The target is a bacterial DUF7832 domain-containing protein.

Target sequence: MAIDRIDWHSGAENFPADLPLEAGGTHIGMFIAWVINNNLEGVLHQTDSPESVGKVKSRQMTGTEFLIKECDEKFWEDDLNPEGFEFAKHYYESNAYYGDYEAALVTTEPTLYHVQDTWENYNKLSPYIDFAFKKWRKAKSKRWWQFW

Starting minibinder sequence: SNLSASEELPIIRRLKSEVVEEIREAMAYTVETLAALEEAAKSAGGGEELEALERAREEVLRSSRYTMFTLLSTRRRLLAAEQEAEAEIAAENQ

Co-folded model of the target and the binder:
Amino acid sequence: MAIDRIDWHSGAENFPADLPLEAGGTHIGMFIAWVINNNLEGVLHQTDSPESVGKVKSRQMTGTEFLIKECDEKFWEDDLNPEGFEFAKHYYESNAYYGDYEAALVTTEPTLYHVQDTWENYNKLSPYIDFAFKKWRKAKSKRWWQFW
Amino acid sequence: SNLSASEELPIIRRLKSEVVEEIREAMAYTVETLAALEEAAKSAGGGEELEALERAREEVLRSSRYTMFTLLSTRRRLLAAEQEAEAEIAAENQ
């Protein structure tokens, strides 16, 4: 089950003509980089793509490059471990992530697709995701405890 | 522009308010629709019904992802235009 895909953006009628198609995936790739840096990637990547996982953690490969190389340009449920998928359902599928992406990555360019795939931009974004994850995890722990 | 900053600012603010409301409505629609599809999937008999619900979910996500990026980009442009108009008015009053 797909969470997001490059071609859902690059195949849309109004996608910016001045950008390469992979620019439809920069926001997806930055979330994947955060996932890998927080050890929330699926077991498939740990077993079949350990070198690429290591390259993302060492910043030798961006999350967008990982998305293209290892995920066939599609972000799937199976790219995440169970906790990562529960968080993505809460944060990504609700579009709360898109709001944080816009808030963190101020640009003078015409669209958010013009945000460049750099580790400098990732560093501006990752604290927003960190905060959302900590808040979600705290709320999840309270509900679990209340169930018992 | 044929309009002064003082004439443009209320137009920009109205457009920004409309886009902010569209963002709110789009987010609410996505959350509510995905929740409804998830509930329907729990009672699905499987086979064709479940596959149809999965295609519907994928279409909702596809439409939502691009639409949200467009609305957020538009809000960014309106915020920048508002700030420019405000600065021009402030400069004129000095």

Every structure here is a prediction, and every effect on binding comes from a computed assessment of the interface rather than from an experiment.

The first variant carries A35S in the binder's first helix, and predicted binding is essentially unchanged. Neither alanine nor serine keeps up a contact with the target, so the added hydroxyl has no evident partner there. Elsewhere, binder R76 picks up a hydrogen bond to the backbone of target E102, to no apparent benefit. The starting design remains the current lead.

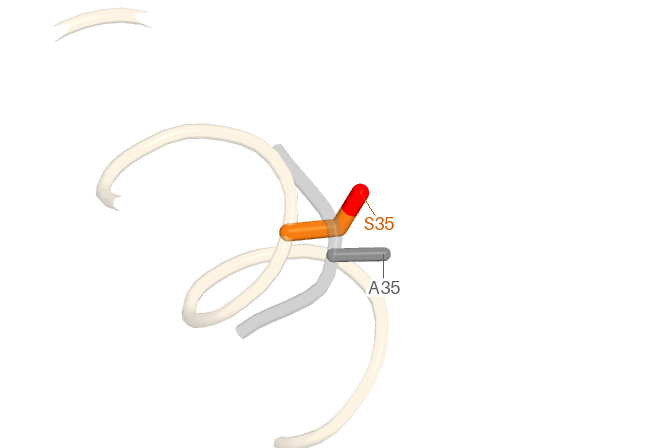
The binder's A35S swap, with the old side chain in gray and the new one in orange; target residues, blue in close-ups, are too distant to appear here. Dashes in these pictures mark polar contacts in a single prediction; the text follows the consensus of the predictions, so the two can differ.

With M68R, in the second helix, the modelled interface deteriorates sharply. The methionine lies against target N95 and Y98, whereas the arginine variant cannot be placed on the target reliably, so there are no new contacts to interpret. A flexible, nonpolar side chain suits a tyrosine neighbour, and a plausible reading is that this spot cannot accommodate a bulkier, charged group. Methionine stays.

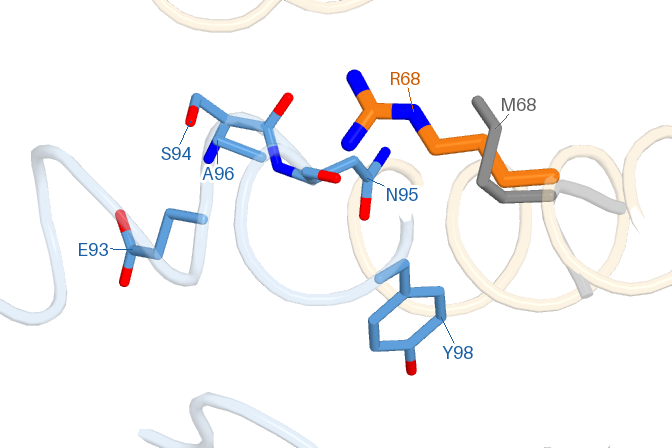
M68R, superimposed on the earlier design's pose, with target E93, S94, N95, A96 and Y98.

Y66Q, also in the second helix, makes predicted binding stronger. The tyrosine rests against target A12, N14 and Y113 and hydrogen-bonds to the N14 backbone. Glutamine keeps the A12 contact but turns to target W8, touching it and hydrogen-bonding to its backbone. The smaller side chain may simply fit more easily where the target's helix gives way to a loop. This variant becomes the current lead.

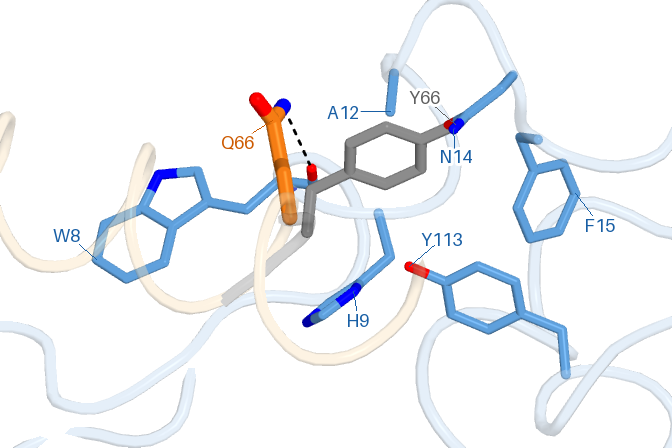
Y66Q among target W8, H9, A12, N14, F15 and Y113.

Two turns back along that helix comes E58D, and the modelled interface improves. Glutamate lies against target W8, while aspartate, with the same charge and one methylene less, only grazes target A2 and W8. Drawing a carboxylate back from the indole could be favorable, but the contacts alone do not explain the gain. D58 joins Q66 in the current lead.

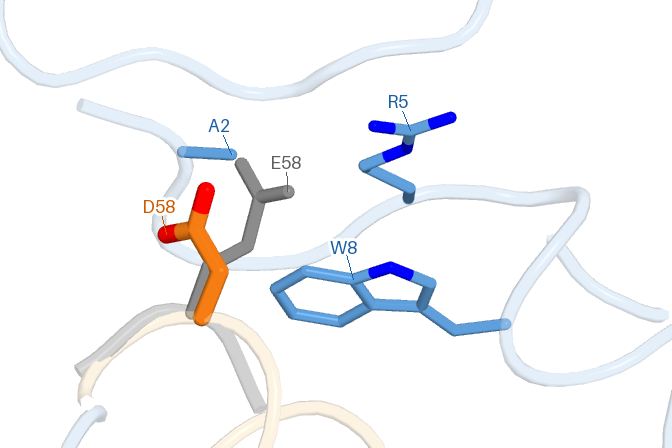
E58D beside target A2, R5 and W8.

The swap Q66I leaves predicted binding about where it is. Isoleucine cannot make glutamine's side-chain hydrogen bond to the target W8 backbone, but it settles against both W8 and A12. Nonpolar contact apparently serves as well as that bond, which suggests that the earlier gain here owes more to replacing the large tyrosine than to anything unique about glutamine. The current lead keeps Q66.

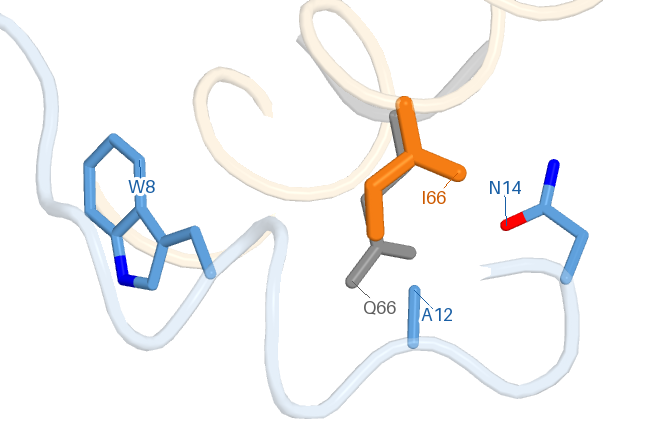
Q66I with target W8, A12 and N14.

For R57Y, early in the second helix, predicted binding is weaker. The arginine leans on target M1, donates a hydrogen bond to the A2 backbone and forms a salt bridge with E93. Tyrosine preserves only the M1 contact. A neutral, rigid ring is a poor substitute for a long cationic side chain, and the missing polar interactions probably account for the loss. The swap is dropped.

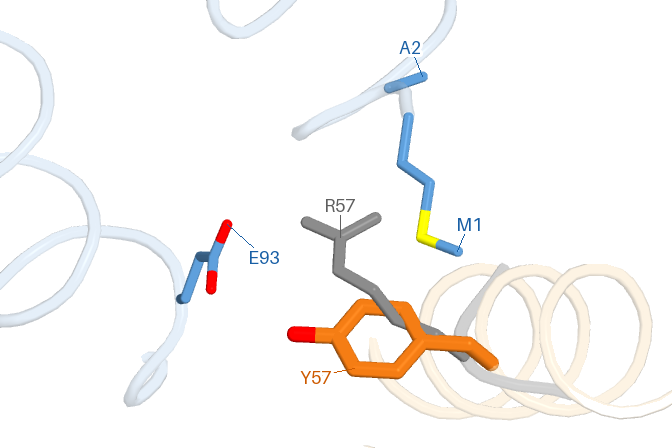
R57Y near target M1, A2 and E93.

Toward the other end of the helix, L79N makes no appreciable difference to the modelled interface. Leucine only brushes target E102, and asparagine has no persistent partner on the target. The position seems to lie at the rim of the site, where trading a hydrophobic side chain for a polar one matters little. L79 is retained.

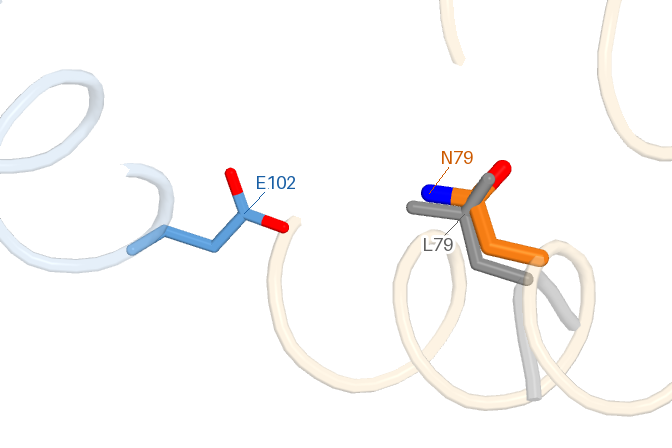
L79N alongside target E102.

R62G removes a side chain from the middle of the second helix, and the modelled interface deteriorates. Arginine lies against target W8, which glycine can hardly reach. More distant contacts go too: binder V31 leaves target S94, and the salt bridges from binder E38 to target K89 and from binder R57 to target E93 disappear. Uncovering the tryptophan may be part of the cost, and glycine's flexibility may also alter how the helices sit. The current lead keeps R62.

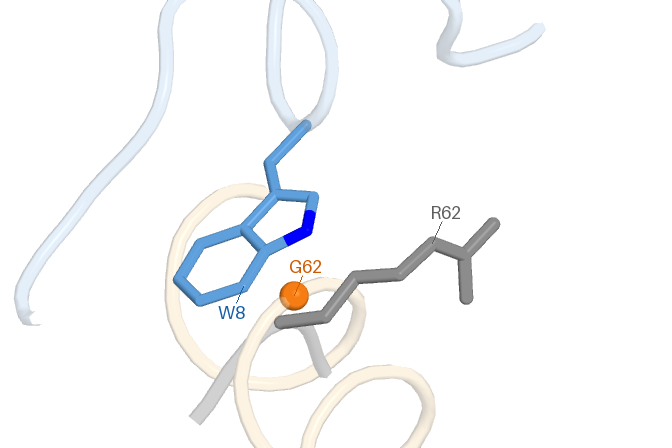
R62G next to target W8.

The R57P variant has weaker predicted binding. Like tyrosine, proline touches target M1 but gives up the hydrogen bond to the A2 backbone and the salt bridge to E93. Binder E38 also loses target K89, and new contacts from binder L61 to target M1 and from binder R76 to the target E102 backbone do not compensate. Proline can distort a helix, but the explanation common to both replacements is the loss of arginine's polar interactions. R57 stays.

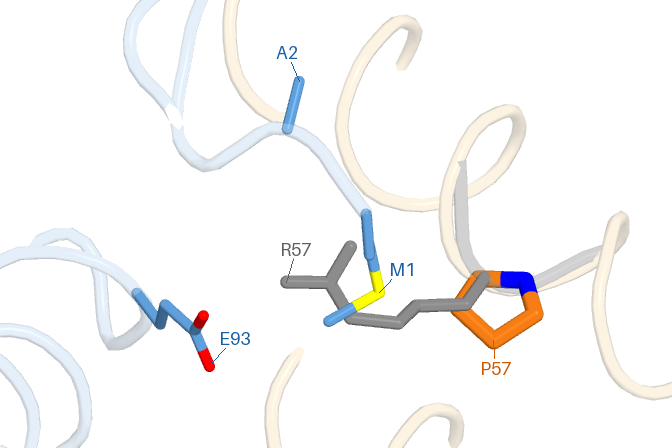
R57P with target M1, A2 and E93.

Predicted binding holds steady with R76A, late in the second helix. In the current lead's model, this arginine reaches into a target loop, touching T107 and hydrogen-bonding to the backbone at T107, E109 and T111. Alanine loses all of that and merely skims target E102. Such bonds may earn little once the cost of ordering and desolvating a long side chain is paid. The swap is not carried forward.

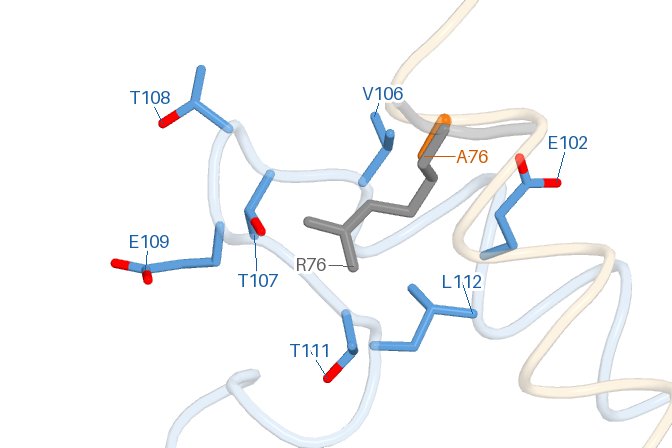
R76A with target E102, V106, T107, T108, E109, T111 and L112.

With F69G, midway along the second helix, the modelled interface deteriorates. The phenyl ring nestles among target H9, H27, Y98, Y101, L112 and Y113, a largely aromatic pocket well suited to it. Glycine retains only a glancing contact with Y98. Nearby, binder R65 loses its contact with target W8, binder Q66 its hydrogen bond to the W8 backbone, and binder T70 its hydrogen bond to target N14. Emptying the pocket seems to loosen the surrounding interface as well, and F69 is kept.

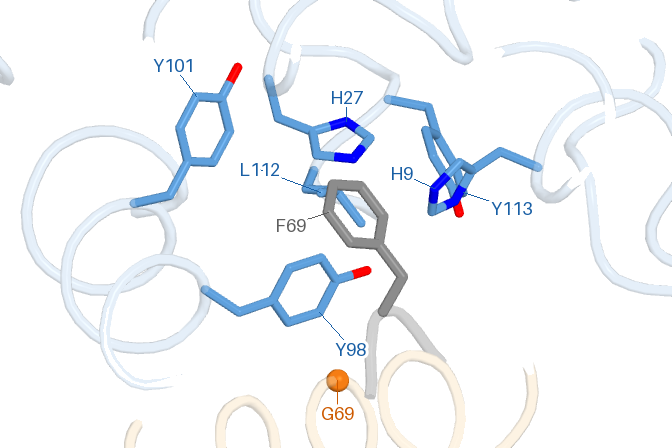
F69G amid target H9, H27, Y98, Y101, L112 and Y113.

R75K exchanges one basic residue for another in the second helix, and predicted binding is stronger. Both side chains form a salt bridge with target E102, but lysine also lies snugly against that glutamate. Its slimmer end presumably allows a closer fit while preserving the charge pairing. The current lead now carries K75 along with D58 and Q66.

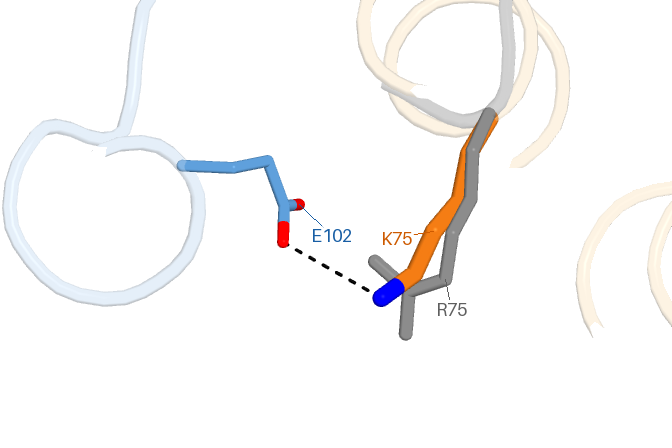
R75K beside target E102.

Two residues along, R77E makes predicted binding weaker. Arginine donates a hydrogen bond to the backbone of target P110; glutamate cannot donate to a carbonyl and finds no lasting contact. Binder R76 also shifts, abandoning its salt bridge with target E102 for contact with T107 and hydrogen bonds to the L105 and T107 backbone. The lost P110 bond, this rearrangement and the reversed charge could each contribute. The current lead retains R77.

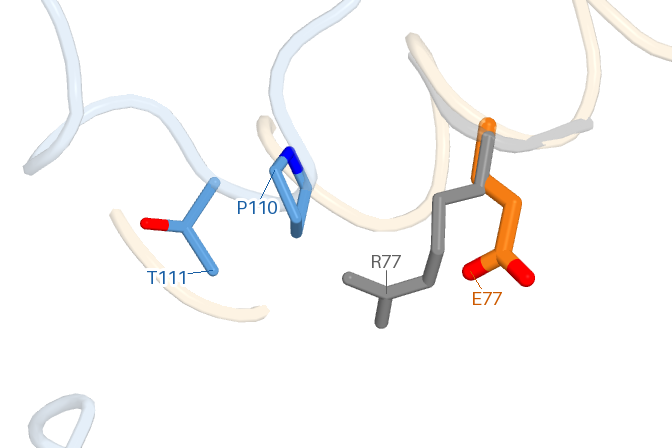
R77E near target P110 and T111.

The modelled interface is much the same after L79I. Isoleucine, like leucine, makes only passing contact with target E102, and an added contact between binder R77 and target P110 brings no clear benefit. Together with the asparagine result, this suggests that the target asks little of binder position 79. Leucine remains.

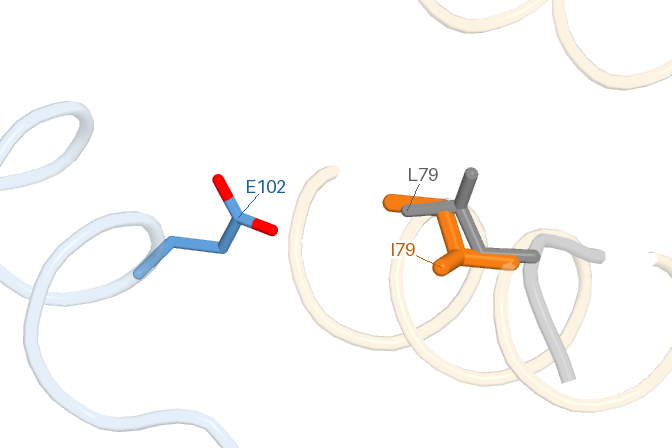
L79I alongside target E102.

R76A, now made in the design carrying K75, leaves predicted binding effectively unchanged. This time the arginine starts out against target E102 and salt-bridged to it, while alanine only grazes E102 and T107. Binder R77 gains contact with target P110. Binder K75 may be a sufficient partner for the glutamate; in any case, R76 adopts different arrangements in different models and appears dispensable in both backgrounds. The current lead is unaltered.

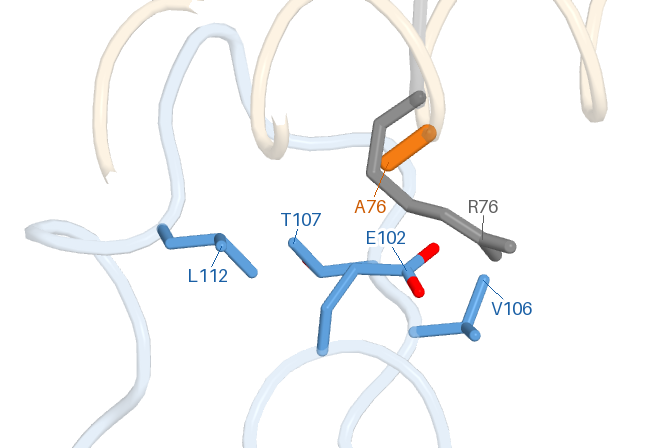
R76A with target E102, V106, T107 and L112.

L61Y puts an aromatic ring into the second helix, and predicted binding is weaker. Leucine rests on target W8. Tyrosine keeps that contact, reaches target M1 and E93, and hydrogen-bonds to E93, but binder R65 loses its salt bridge with target D4. The larger ring may disturb the arginine one turn away, at a cost that outweighs its own added contacts. L61 stays.

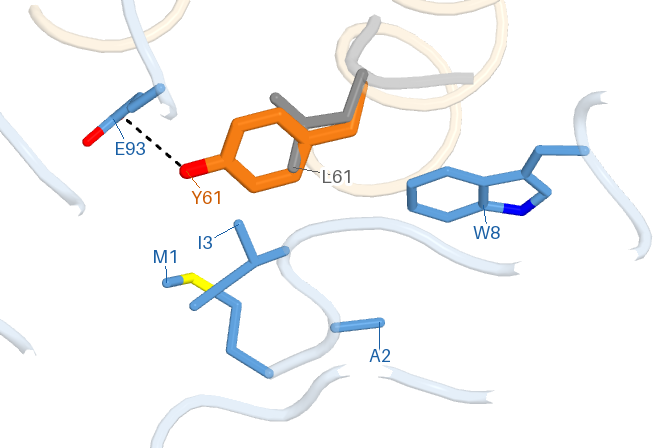
L61Y among target M1, A2, I3, W8 and E93.

With L72V, further along the same face of the helix, the modelled interface deteriorates severely. Leucine spans target Y98, E102 and L112, whereas the shorter valine no longer reaches Y98. Binder R65 also loses a hydrogen bond to the target Y92 backbone, and binder K75 its close fit against target E102. Reach probably matters here, and valine's branching near the backbone, less favorable in a helix, may add to the penalty. Leucine is kept.

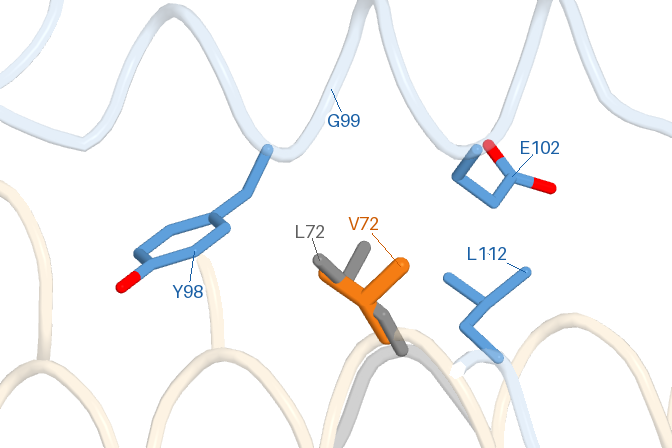
L72V with target Y98, G99, E102 and L112.

The best design of the series combines E58D, Y66Q and R75K. Its predicted binding is much stronger than that of the starting design, and its interface is modelled with confidence.

Final minibinder sequence: SNLSASEELPIIRRLKSEVVEEIREAMAYTVETLAALEEAAKSAGGGEELEALERARDEVLRSSRQTMFTLLSTKRRLLAAEQEAEAEIAAENQ

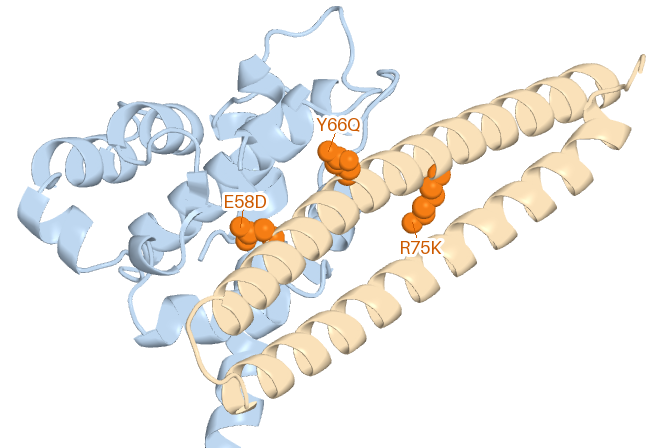
The whole final complex, with the target in pale blue, the binder in pale orange and the side chains changed by E58D, Y66Q and R75K as orange spheres.

The predictions favor a binder that lays one helix across this target with a nonpolar centre made of M68, F69 and L72. All of them meet target Y98. Methionine at 68 also covers target N95, the aromatic ring at 69 fills the pocket lined by target H27, Y101, L112 and Y113, and leucine at 72 has the length to reach from Y98 to L112. Arginine at 68 and valine at 72 are the most damaging swaps in the models, and removing the ring at 69 is also costly.

Around target W8, the models favor leucine at binder position 61 and a substantial side chain such as arginine at 62, with the shorter aspartate preferred to glutamate at 58, and glutamine or isoleucine preferred to tyrosine at 66. In the final model D58 does rest against W8, so its advantage remains unexplained. Binder R65 links this patch to target D4, Y92, N95 and Y98, though no variant tests it directly. Also untested are the hydrogen bonds from binder S64, T70 and S73, and the first-helix contacts of M27, V31 and E38 with target N95, S94 and K89.

At the edges, the predictions favor basic side chains: arginine at binder position 57 near target M1 and E93, although its polar contacts do not persist in every model, lysine at 75 against target E102, and arginine at 77 for the target P110 backbone. Binder positions 35, 76 and 79 tolerate the swaps tried. Beyond disturbing the nonpolar centre, the changes to avoid for predicted binding are tyrosine or proline at 57, tyrosine at 61, glycine at 62 and charge reversal at 77.